Biochemist: The target is peptide deformylase, the enzyme that removes the formyl group from newly made bacterial proteins. The binder is a 65-residue minibinder. Here are the two chains.
Target sequence: MSAILRLGDPRLRAVARPVDLAAPELPLAVERLHRALAEFRAEHGFGRAIAAPQLGIDLRLVAMNLGDGPRTLLNPEIVWHGDETFTLWDDCLCFPDLLVRVRRWTSISVRYQDEHGRLHLRERLPAAESELLQHELDHLDGILAVDRADGPDAIVTRADHDREPERYAAMVDR
Starting binder sequence: PTEYDREVLREAYLALRAELRELGRRFGELIASGASEREIRQALAAVRHSRRAFDAQRRAYIKAL

In silico complex, binder last:
């Protein structure tokens, strides 16, 4: 239904509002996010999570699926980070033809509710989930991966990256 | 830290977030429109400066929680 917003759309810069678990619009928003993520992955072959602002939904809501089933995060918040950082080529559903070299905390702890109201505290997450959630939580604050481009050659086309994967792998820590 | 100190840190964090969001908006528009390399480089420099300040303030706020 709603298309994923593209880089340049001013709605991507809004600060999302807190989710009320009892809000009548929440079940539909959750369903739309998970559907959009699944459809994007089927079409493009990548995509691990999506934040509500990427569908123009002004809620602090994230949908993710790491291959072990859908997960929904309401009002997620980083409550701790380690000192170590690493670089990676980050992707985004809002600019599927680009990759951005970004620097992320190697580990974070996050607090959130699921769609059933249960409180979760995920502590000292491993790097892959840490960088993913930093990406998604930034969306809730109107911040995009391009804003975190690390260095002068940090934004490249996916086509160029995929043509020379060893070259680009050498430019990041992971 | 006191409740007043946390509120001061929060206000500073939010102000820097707003600045980064606006610079990021401009930067994203230039990328999407295919602006010149010089314009994109200049906009990125502004974003990187703002991002460093924002990240430092965010770290201070998280530590005060």
């Amino acid at each position: 239904m709603s298309a994923i917003l593209r880089l340049g759309d001013p709605r991507l810069r809004a600060v999302a509002r807190p989710v009320d678990l009892a809000a009548p619009e929440l079940p539909l928003a959750v369903e739309r996010l998970h559907r959009a993520l699944a459809e994007f992955r089927a079409e493009h072959g990548f995509g691990r999570a999506i934040a509500a602002p990427q569908l123009g939904i002004d809620l602090r809501l994230v949908a993710m699926n790491l291959g072990d089933g859908p997960r929904t995060l309401l009002n997620p918040e980083i409550v701790w980070h380690g000192d170590e950082t690493f670089t990676l080529w980050d992707d985004c559903l809002c600019f599927p033809d680009l990759l951005v070299r970004v620097r992320r905390w190697t580990s974070i702890s996050v607090r959130y509710q699921d769609e059933h109201g249960r409180l979760h505290l995920r502590e000292r997450l491993p790097a892959a989930e840490s960088e993913l959630l930093q990406h998604e939580l930034d969306h809730l604050d109107g911040i995009l991966a391009v804003d975190r481009a690390d260095g002068p050659d940090a934004i490249v086309t996916r086509a160029d990256h995929d043509r020379e994967p060893e070259r680009y792998a050498a430019m990041v820590d992971r | 830290p006191t409740e007043y100190d946390r509120e001061v840190l929060r206000e500073a964090y939010l102000a820097l977030r707003a600045e980064l969001r606006e610079l990021g908006r401009r930067f994203g528009e230039l990328i999407a429109s295919g602006a010149s390399e010089r314009e994109i480089r200049q906009a990125l420099a502004a974003v990187r400066h703002s991002r460093r300040a924002f990240d430092a303030q965010r770290r201070a706020y998280i530590k005060a929680l």
How does the starting design sit?

Structural biologist: It uses two helices. On helix 1, the binder's R17 forms a salt bridge with target D141, and the R21 side chain hydrogen-bonds to the backbone of target R13. Further along, F27 covers V146 and I155, and I31 meets L7 and V146. Helix 2 follows the target's 147-152 loop, where R51 hydrogen-bonds to the backbone of D147 and A149, then reaches H81 and W105 through R59 and I62. Structures and outcomes alike are computed: each result is a predicted change in binding, and nothing here has been measured.

Biochemist: The first step is G28D, on helix 1. What does it do to the starting design?

Structural biologist: Predicted affinity is lower, so the start remains the incumbent. G28 lightly touches target L7, G8 and R13, and D28 keeps no steady contact with any of them. A plausible reason is that a charged side chain suits the space beside L7 poorly.

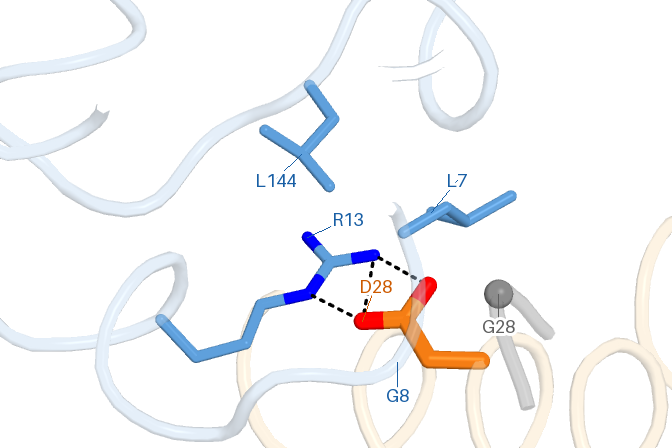
Close-up of G28D beside target residues L7, G8 and R13, with the old side chain in gray, the new one in orange and the target in blue. These views use one predicted model apiece and draw its polar contacts as dashes; some don't hold up in repeat predictions, and the text doesn't count them.

Biochemist: Next, still on the start, is F27L + G28S + R48M + R51W. Two substitutions fall on each helix. How does the set fare?

Structural biologist: Predicted binding is strongly reduced, and the incumbent stays. Before the change, F27 covers V146 and I155, G28 sits near L7, R48 brushes A149, G151 and P152, and R51 holds the D147 and A149 backbone. The model gives no reliable placement for the variant, so its new contacts can't be read. Replacing R51 with tryptophan gives up a charged, hydrogen-bonding side chain, which may contribute, but four changes together leave the cause open.

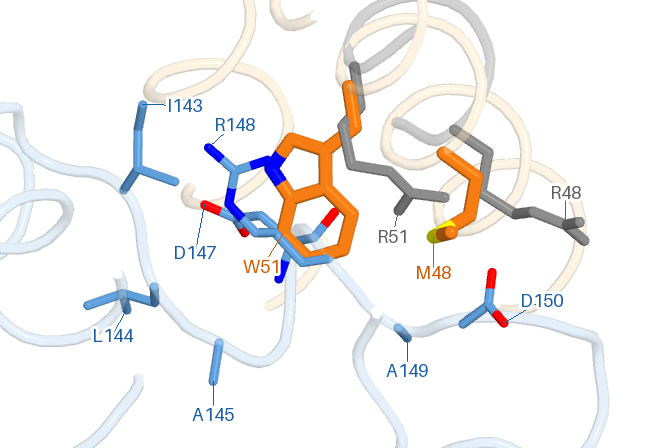
R51W and R48M laid onto the earlier design's pose, near target residues D147, R148 and A149.

Biochemist: Now a single substitution on the start, A32V, toward the end of helix 1. What happens?

Structural biologist: It is computed to be strongly favorable, and A32V becomes part of the new incumbent. A32 only grazes L7 and G8, while V32 rests firmly against L7. The likely reason is simple: valine offers more nonpolar surface to a leucine than alanine does. On helix 2, L44 also gains contact with A149.

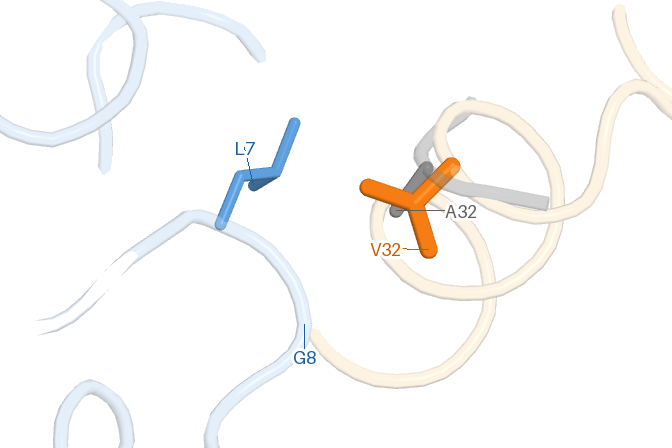
Close-up of A32V with target residues L7 and G8.

Biochemist: On that incumbent, the next step is R21E + I31V + R58E + I62R. What is the result?

Structural biologist: Predicted affinity is much lower, and the set is dropped. In the incumbent, R21 also lies against V15, D141 and G142, I31 covers L7 and V146, R58 pairs with D138, and I62 sits among I78, W80, H81 and W105. The variant's pose is too uncertain to show what replaces these contacts. One inference is that R21E puts a negative charge near D141, where like charges repel. The other three substitutions could matter as much.

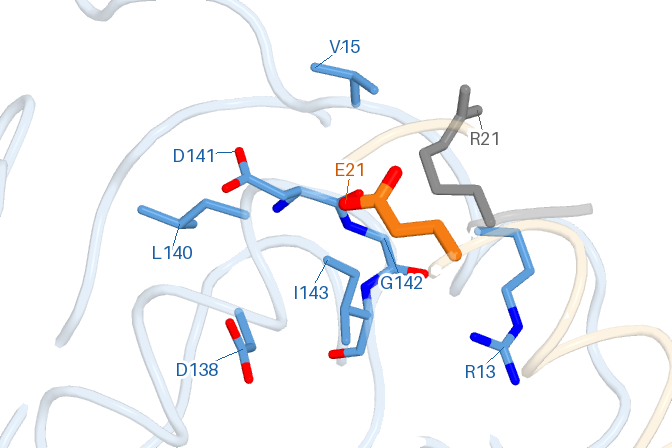
R21E laid onto the earlier design's pose, near target residues R13, V15 and D141.

Biochemist: Then R10Q + R25M + R51Q + I62M, again on the A32V design?

Structural biologist: Predicted binding is far weaker, so the incumbent holds. R10 has no steady target contact to lose. R25 lies against target R13, R51 grips the D147 and A149 backbone, and I62 fills the area around W80 and W105. No trustworthy pose emerges for the variant. Perhaps methionine fits that last area less well than isoleucine, but the set can't be separated.

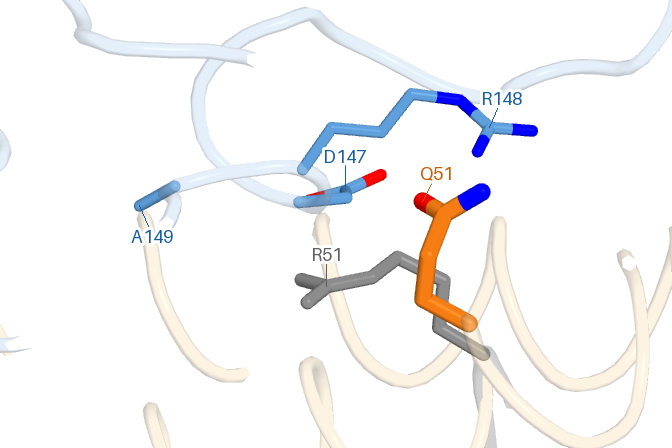
R51Q laid onto the earlier design's pose, near target residues D147, R148 and A149.

Biochemist: The next set is R25Y + F27L + R51N + F54Y. The first two are on helix 1 and the others on helix 2. How does it compare?

Structural biologist: Predicted affinity is higher, and all four substitutions carry forward alongside A32V. Y25 touches P10 as well as R13. L27 keeps V146 but loses I155. N51 gives up the backbone hydrogen bonds and makes one to R148 instead, while Y54 stays on I143 and adds R148. An aromatic side chain at 25 plausibly suits a proline and an arginine, but the gain belongs to the set, not to any one member.

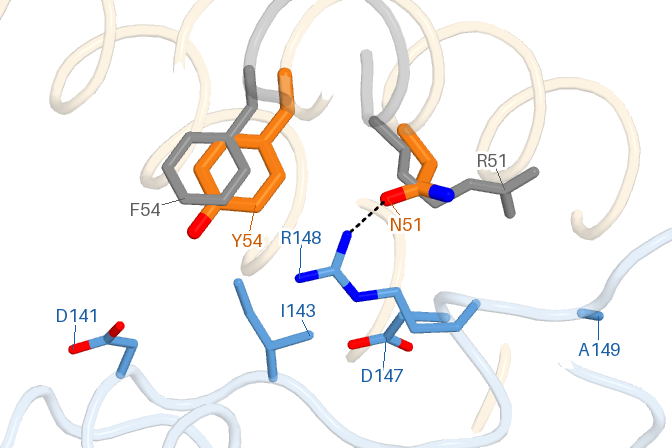
Close-up of R51N and F54Y with target residues I143, D147 and R148.

Biochemist: From this new incumbent, what does G28F + I31V + N51Y + R59I do?

Structural biologist: It is computed to be strongly unfavorable, and the incumbent stays. G28 lies close to L7, I31 rests on L7, N51 hydrogen-bonds to R148, and R59 covers W105. The model can't place the variant with confidence. Phenylalanine adds bulk where glycine has no side chain, so crowding is one possible reason, though not an isolated one.

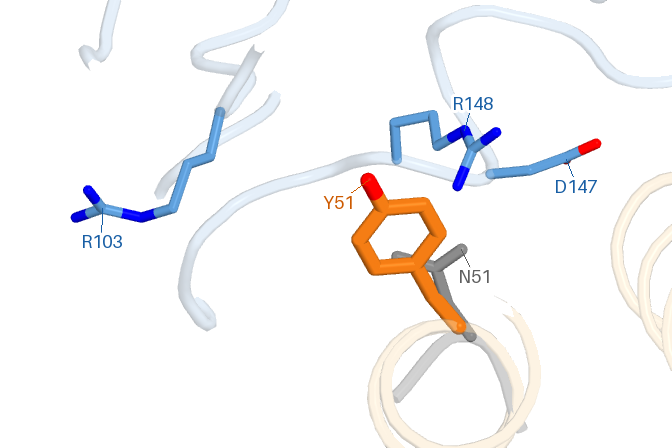
N51Y laid onto the earlier design's pose, near target residues R103, D147 and R148.

Biochemist: And R21E + G24M + L27D + L44V, on the same incumbent?

Structural biologist: Predicted binding is sharply reduced, and nothing is kept. R21 hydrogen-bonds through its side chain to the backbone of target R13, whereas G24 uses its own backbone to bond with R13. L27 sits on V146, and L44 on P152. With the modelled pose unclear, none of these can be followed. L27D puts a charge where V146 offers only nonpolar surface, a likely but unproven part of the loss.

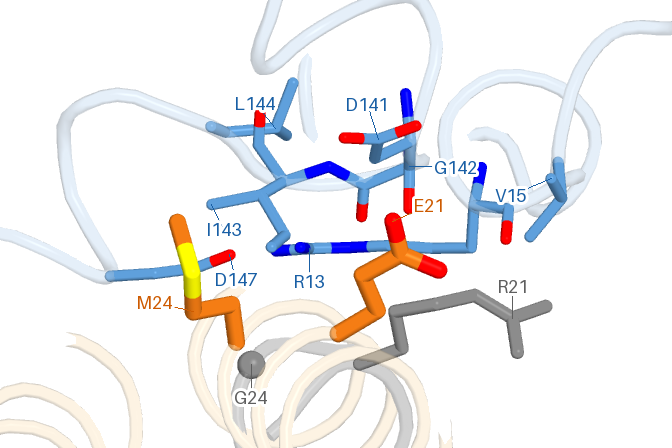
R21E and G24M laid onto the earlier design's pose, near target residues R13, V15 and D141.

Biochemist: The next combination is R17W + I31V + R48T + Y54F. What do the predictions say?

Structural biologist: Predicted affinity is much lower, leaving the incumbent in place. R17 forms the salt bridge with D141 and also touches V15 and I143. I31 meets L7, R48 lies on G151, and Y54 spans I143 and R148. The variant has no dependable pose. Tryptophan can't replace arginine's positive charge beside D141, which may explain part of the drop, but the four substitutions arrive together.

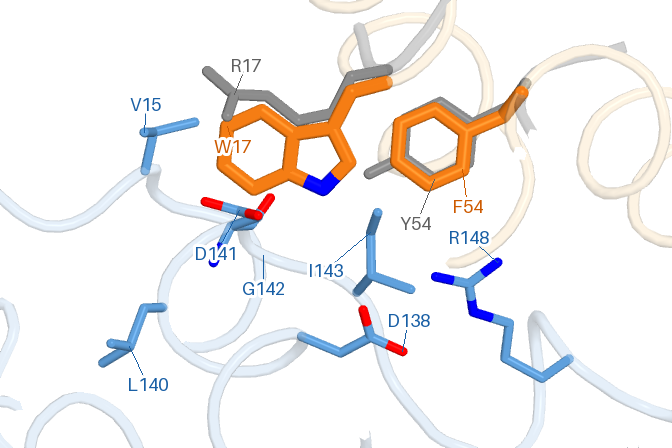
R17W and Y54F laid onto the earlier design's pose, near target residues D141, I143 and R148.

Biochemist: Now a single substitution, K63R, near the end of helix 2. Does it change anything?

Structural biologist: Predicted binding is essentially unchanged, so the incumbent is kept. K63 has no steady contact, and R63 only brushes H81. D55 also picks up a salt bridge with R148. Lysine and arginine carry the same charge, which probably makes this a mild exchange at the edge of the interface.

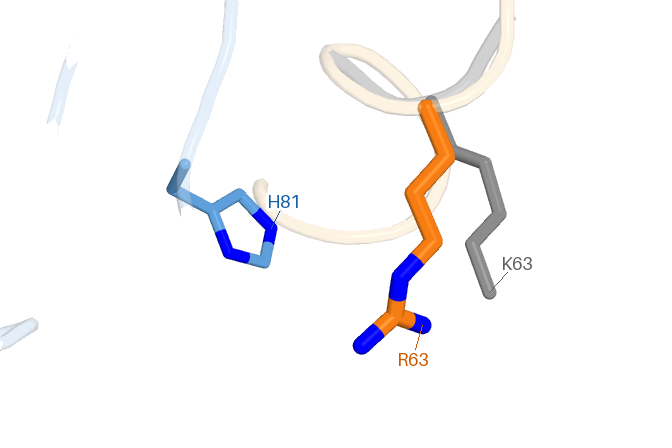
Close-up of K63R with target residue H81.

Biochemist: What about Y13H + L20W + R21H + N51Y?

Structural biologist: Predicted affinity falls a long way, and the set is rejected. Y13 lightly touches D141, L20 rests on I143 and D147, R21 holds the R13 backbone, and N51 bonds to R148. The new arrangement isn't modelled reliably. Tryptophan is much larger than leucine and may not fit against I143, but R21H or N51Y could be equally responsible.

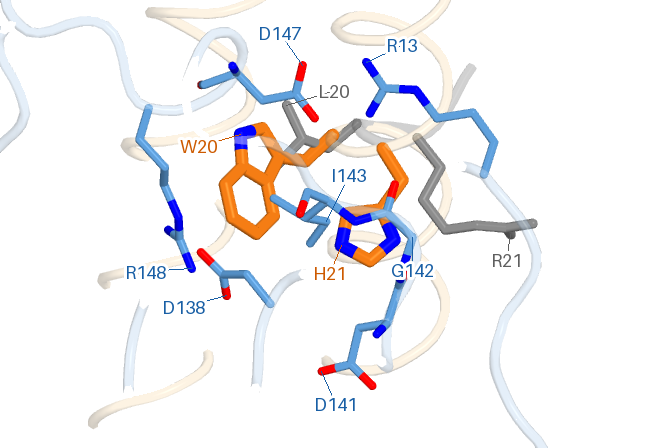
L20W and R21H laid onto the earlier design's pose, near target residues R13, D141 and I143.

Biochemist: Staying mostly on helix 2, the next step is V47Y + R48M + N51Y + L65W, with L65 in the loop at the chain's end. How does it do?

Structural biologist: It is computed to be highly unfavorable, and the incumbent stands. V47 sits against D147, R48 against G151, and N51 bonds to R148, while L65 makes slight contact with E77, I78 and V79. The model leaves the variant's position unsettled. Tyrosine is far bulkier than valine beside D147, so a clash is conceivable. The data don't single it out.

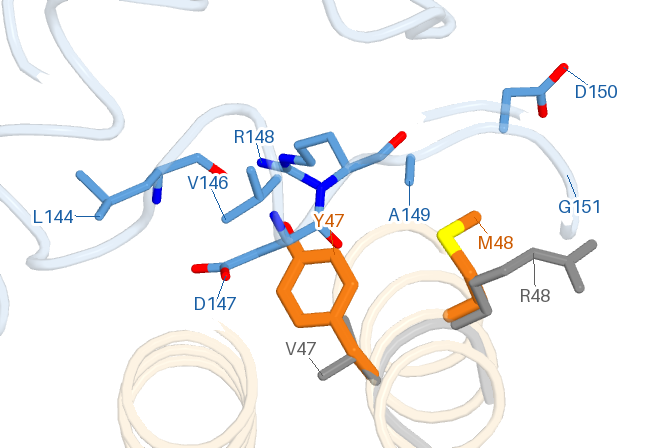
R48M and V47Y laid onto the earlier design's pose, near target residues D147, A149 and G151.

Biochemist: Then L44K + R48L + R58L + L65I?

Structural biologist: Predicted binding is greatly reduced, with no change of incumbent. L44 covers P152, R48 covers G151, and R58 lies on W105 despite having the like-charged R148 nearby. L65 is peripheral. Again, the variant's contacts can't be trusted. L44K swaps a nonpolar side chain for a charged one against a proline, which may hurt, but its share is unknown.

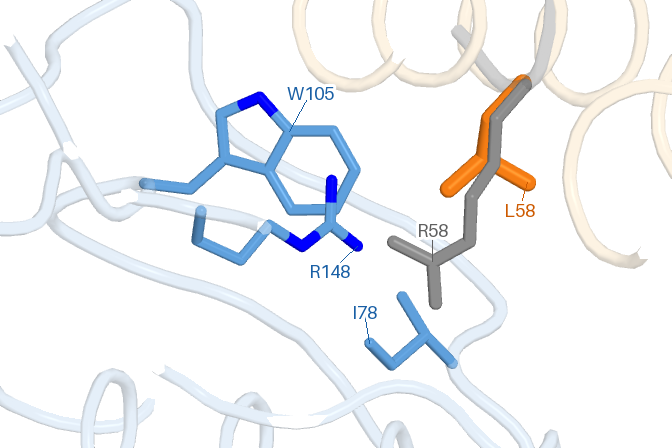
R58L laid onto the earlier design's pose, near target residues I78, W105 and R148.

Biochemist: G28D comes up again, now alone on the current incumbent. What does it do in this background?

Structural biologist: Predicted affinity is lower, and glycine stays. This time D28 is well placed: it sits against L7 and forms a salt bridge with target R13. Meanwhile Y54 loses its contact with R148, and R17 comes near the like-charged R60. The new salt bridge evidently doesn't pay for the change in the prediction, perhaps because a charge beside L7 is costly.

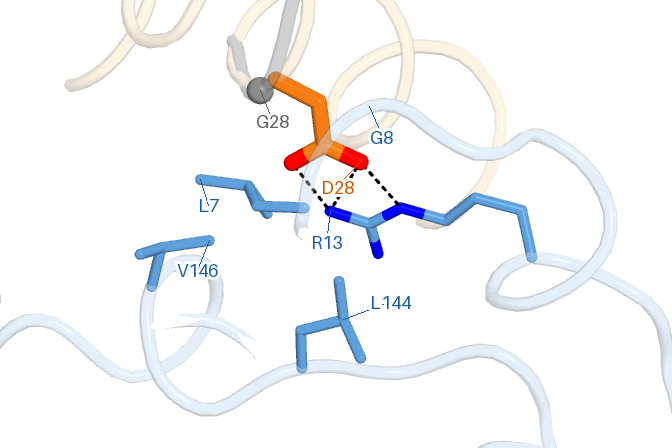
Close-up of G28D with target residues L7, G8 and R13.

Biochemist: Next is R48Q alone, facing the 149-152 loop. What is the effect?

Structural biologist: Predicted binding is about the same, so R48 remains. The arginine lies on G151, while the glutamine side chain hydrogen-bonds to the backbone of A149 and G151. L44 shifts from P152 to I155. The likely reading is that one polar side chain serves about as well as the other here.

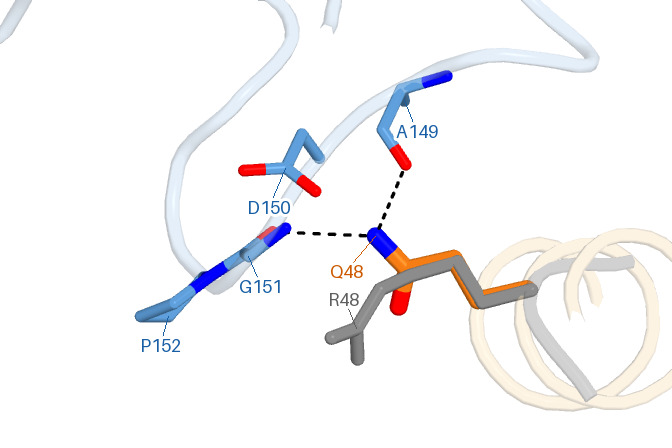
Close-up of R48Q with target residues A149, D150 and G151.

Biochemist: And Y25L + L27N + R48Y + I62L, all on the same incumbent?

Structural biologist: Predicted affinity is far lower, and the set is discarded. Here the new contacts are readable. L25 keeps R13 but loses P10, N27 barely reaches V146, and Y48 moves from G151 to D150. L62 loses W80 and W105, keeping only light contact with I78 and H81. R21 gains a hydrogen bond to the D141 backbone, yet the total is poor. Weaker nonpolar contact at several positions is the probable reason, without a clear ranking among them.

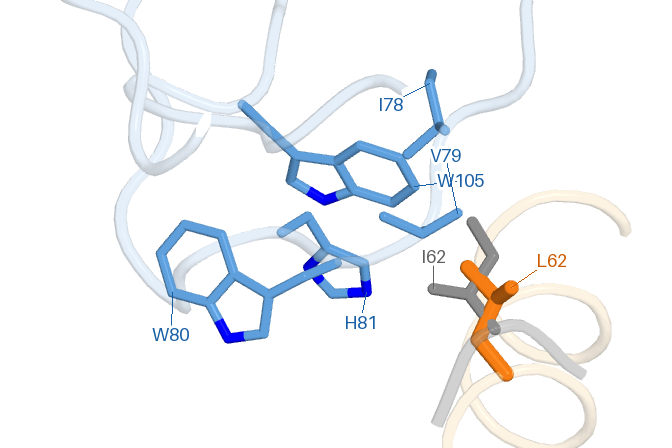
Close-up of I62L with target residues W80, H81 and W105.

Biochemist: I31L is a small change on helix 1. Does it matter?

Structural biologist: Predicted binding is unchanged, and isoleucine stays. I31 touches L7, while L31 touches L7, V146 and I155. The contacts alone would suggest a gain, so they don't explain the flat result. Both side chains are nonpolar and similar in size, which fits a neutral exchange.

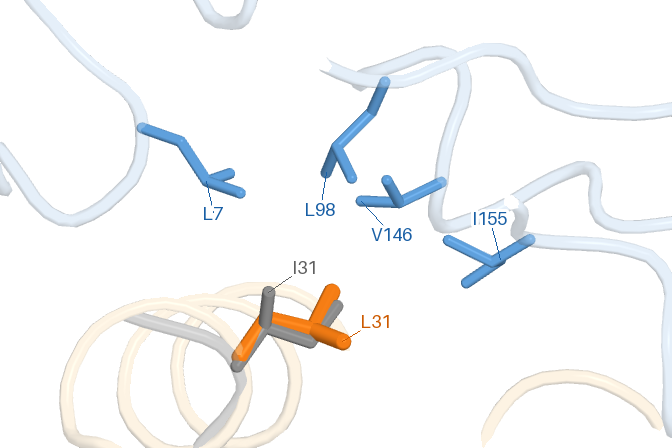
Close-up of I31L with target residues L7, V146 and I155.

Biochemist: What happens with R21A + Y25R + Y54N + L65A?

Structural biologist: It is computed to be strongly unfavorable, and the incumbent is retained. R21 holds the R13 backbone, Y25 covers P10 and R13, and Y54 lies on I143 and R148. No pose can be relied on for the variant. Y25R returns a positive charge to the neighborhood of target R13, a possible source of repulsion, but the other losses are tangled up with it.

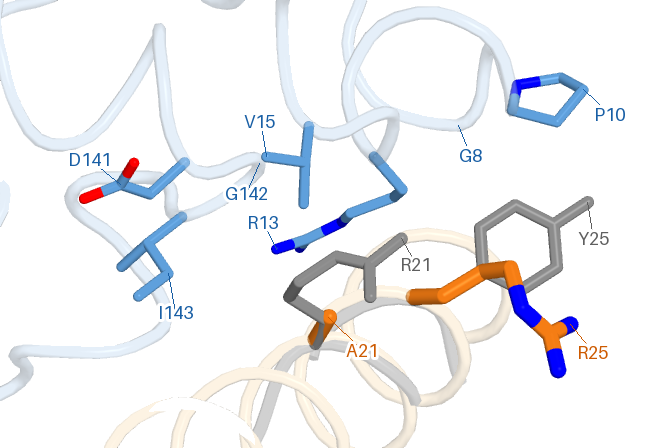
R21A and Y25R laid onto the earlier design's pose, near target residues P10, R13 and V15.

Biochemist: Which design comes out on top overall?

Structural biologist: The one carrying A32V + R25Y + F27L + R51N + F54Y. Its predicted affinity is much higher than the start's, and its modelled interface is confident.
Final binder sequence: PTEYDREVLREAYLALRAELRELGYRLGELIVSGASEREIRQALAAVRHSNRAYDAQRRAYIKAL

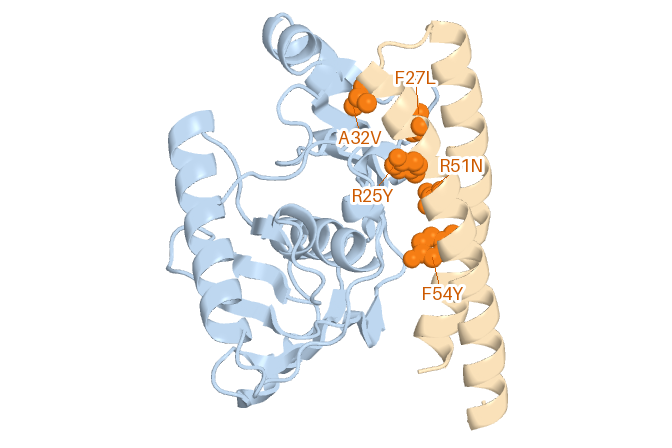
The whole final complex, with the target in pale blue, the binder in pale orange and the side chains that differ from the start as orange spheres.

Biochemist: So what does this target want from a binder?

Structural biologist: On helix 1, the predictions favor arginine at 17 and 21, facing D141 and the R13 backbone. Every set that replaces either one scores much lower, though never in isolation. Glycine is favored at 28: aspartate there is unfavorable alone in two backgrounds, even with a salt bridge. Near L7 and V146, they favor nonpolar side chains at 27, 31 and 32. Only valine at 32 is shown to help by itself, and leucine at 31 is neutral.

Biochemist: And tyrosine at 25, and helix 2?

Structural biologist: Tyrosine at 25, facing P10 and R13, belongs to the improved set, as do N51 and Y54 near R148. Their separate contributions are unknown. Isoleucine at 62 is the best supported choice against W80, H81 and W105, since the sets with arginine, methionine or leucine there all do badly. Leucine at 44 and valine at 47 also look worth keeping, on thinner evidence. Position 48 accepts arginine or glutamine, and 63 accepts lysine or arginine. What the predictions advise against is acid at 28 and, less certainly, acid at 21, polar groups at 27 and large side chains at 47 or 51.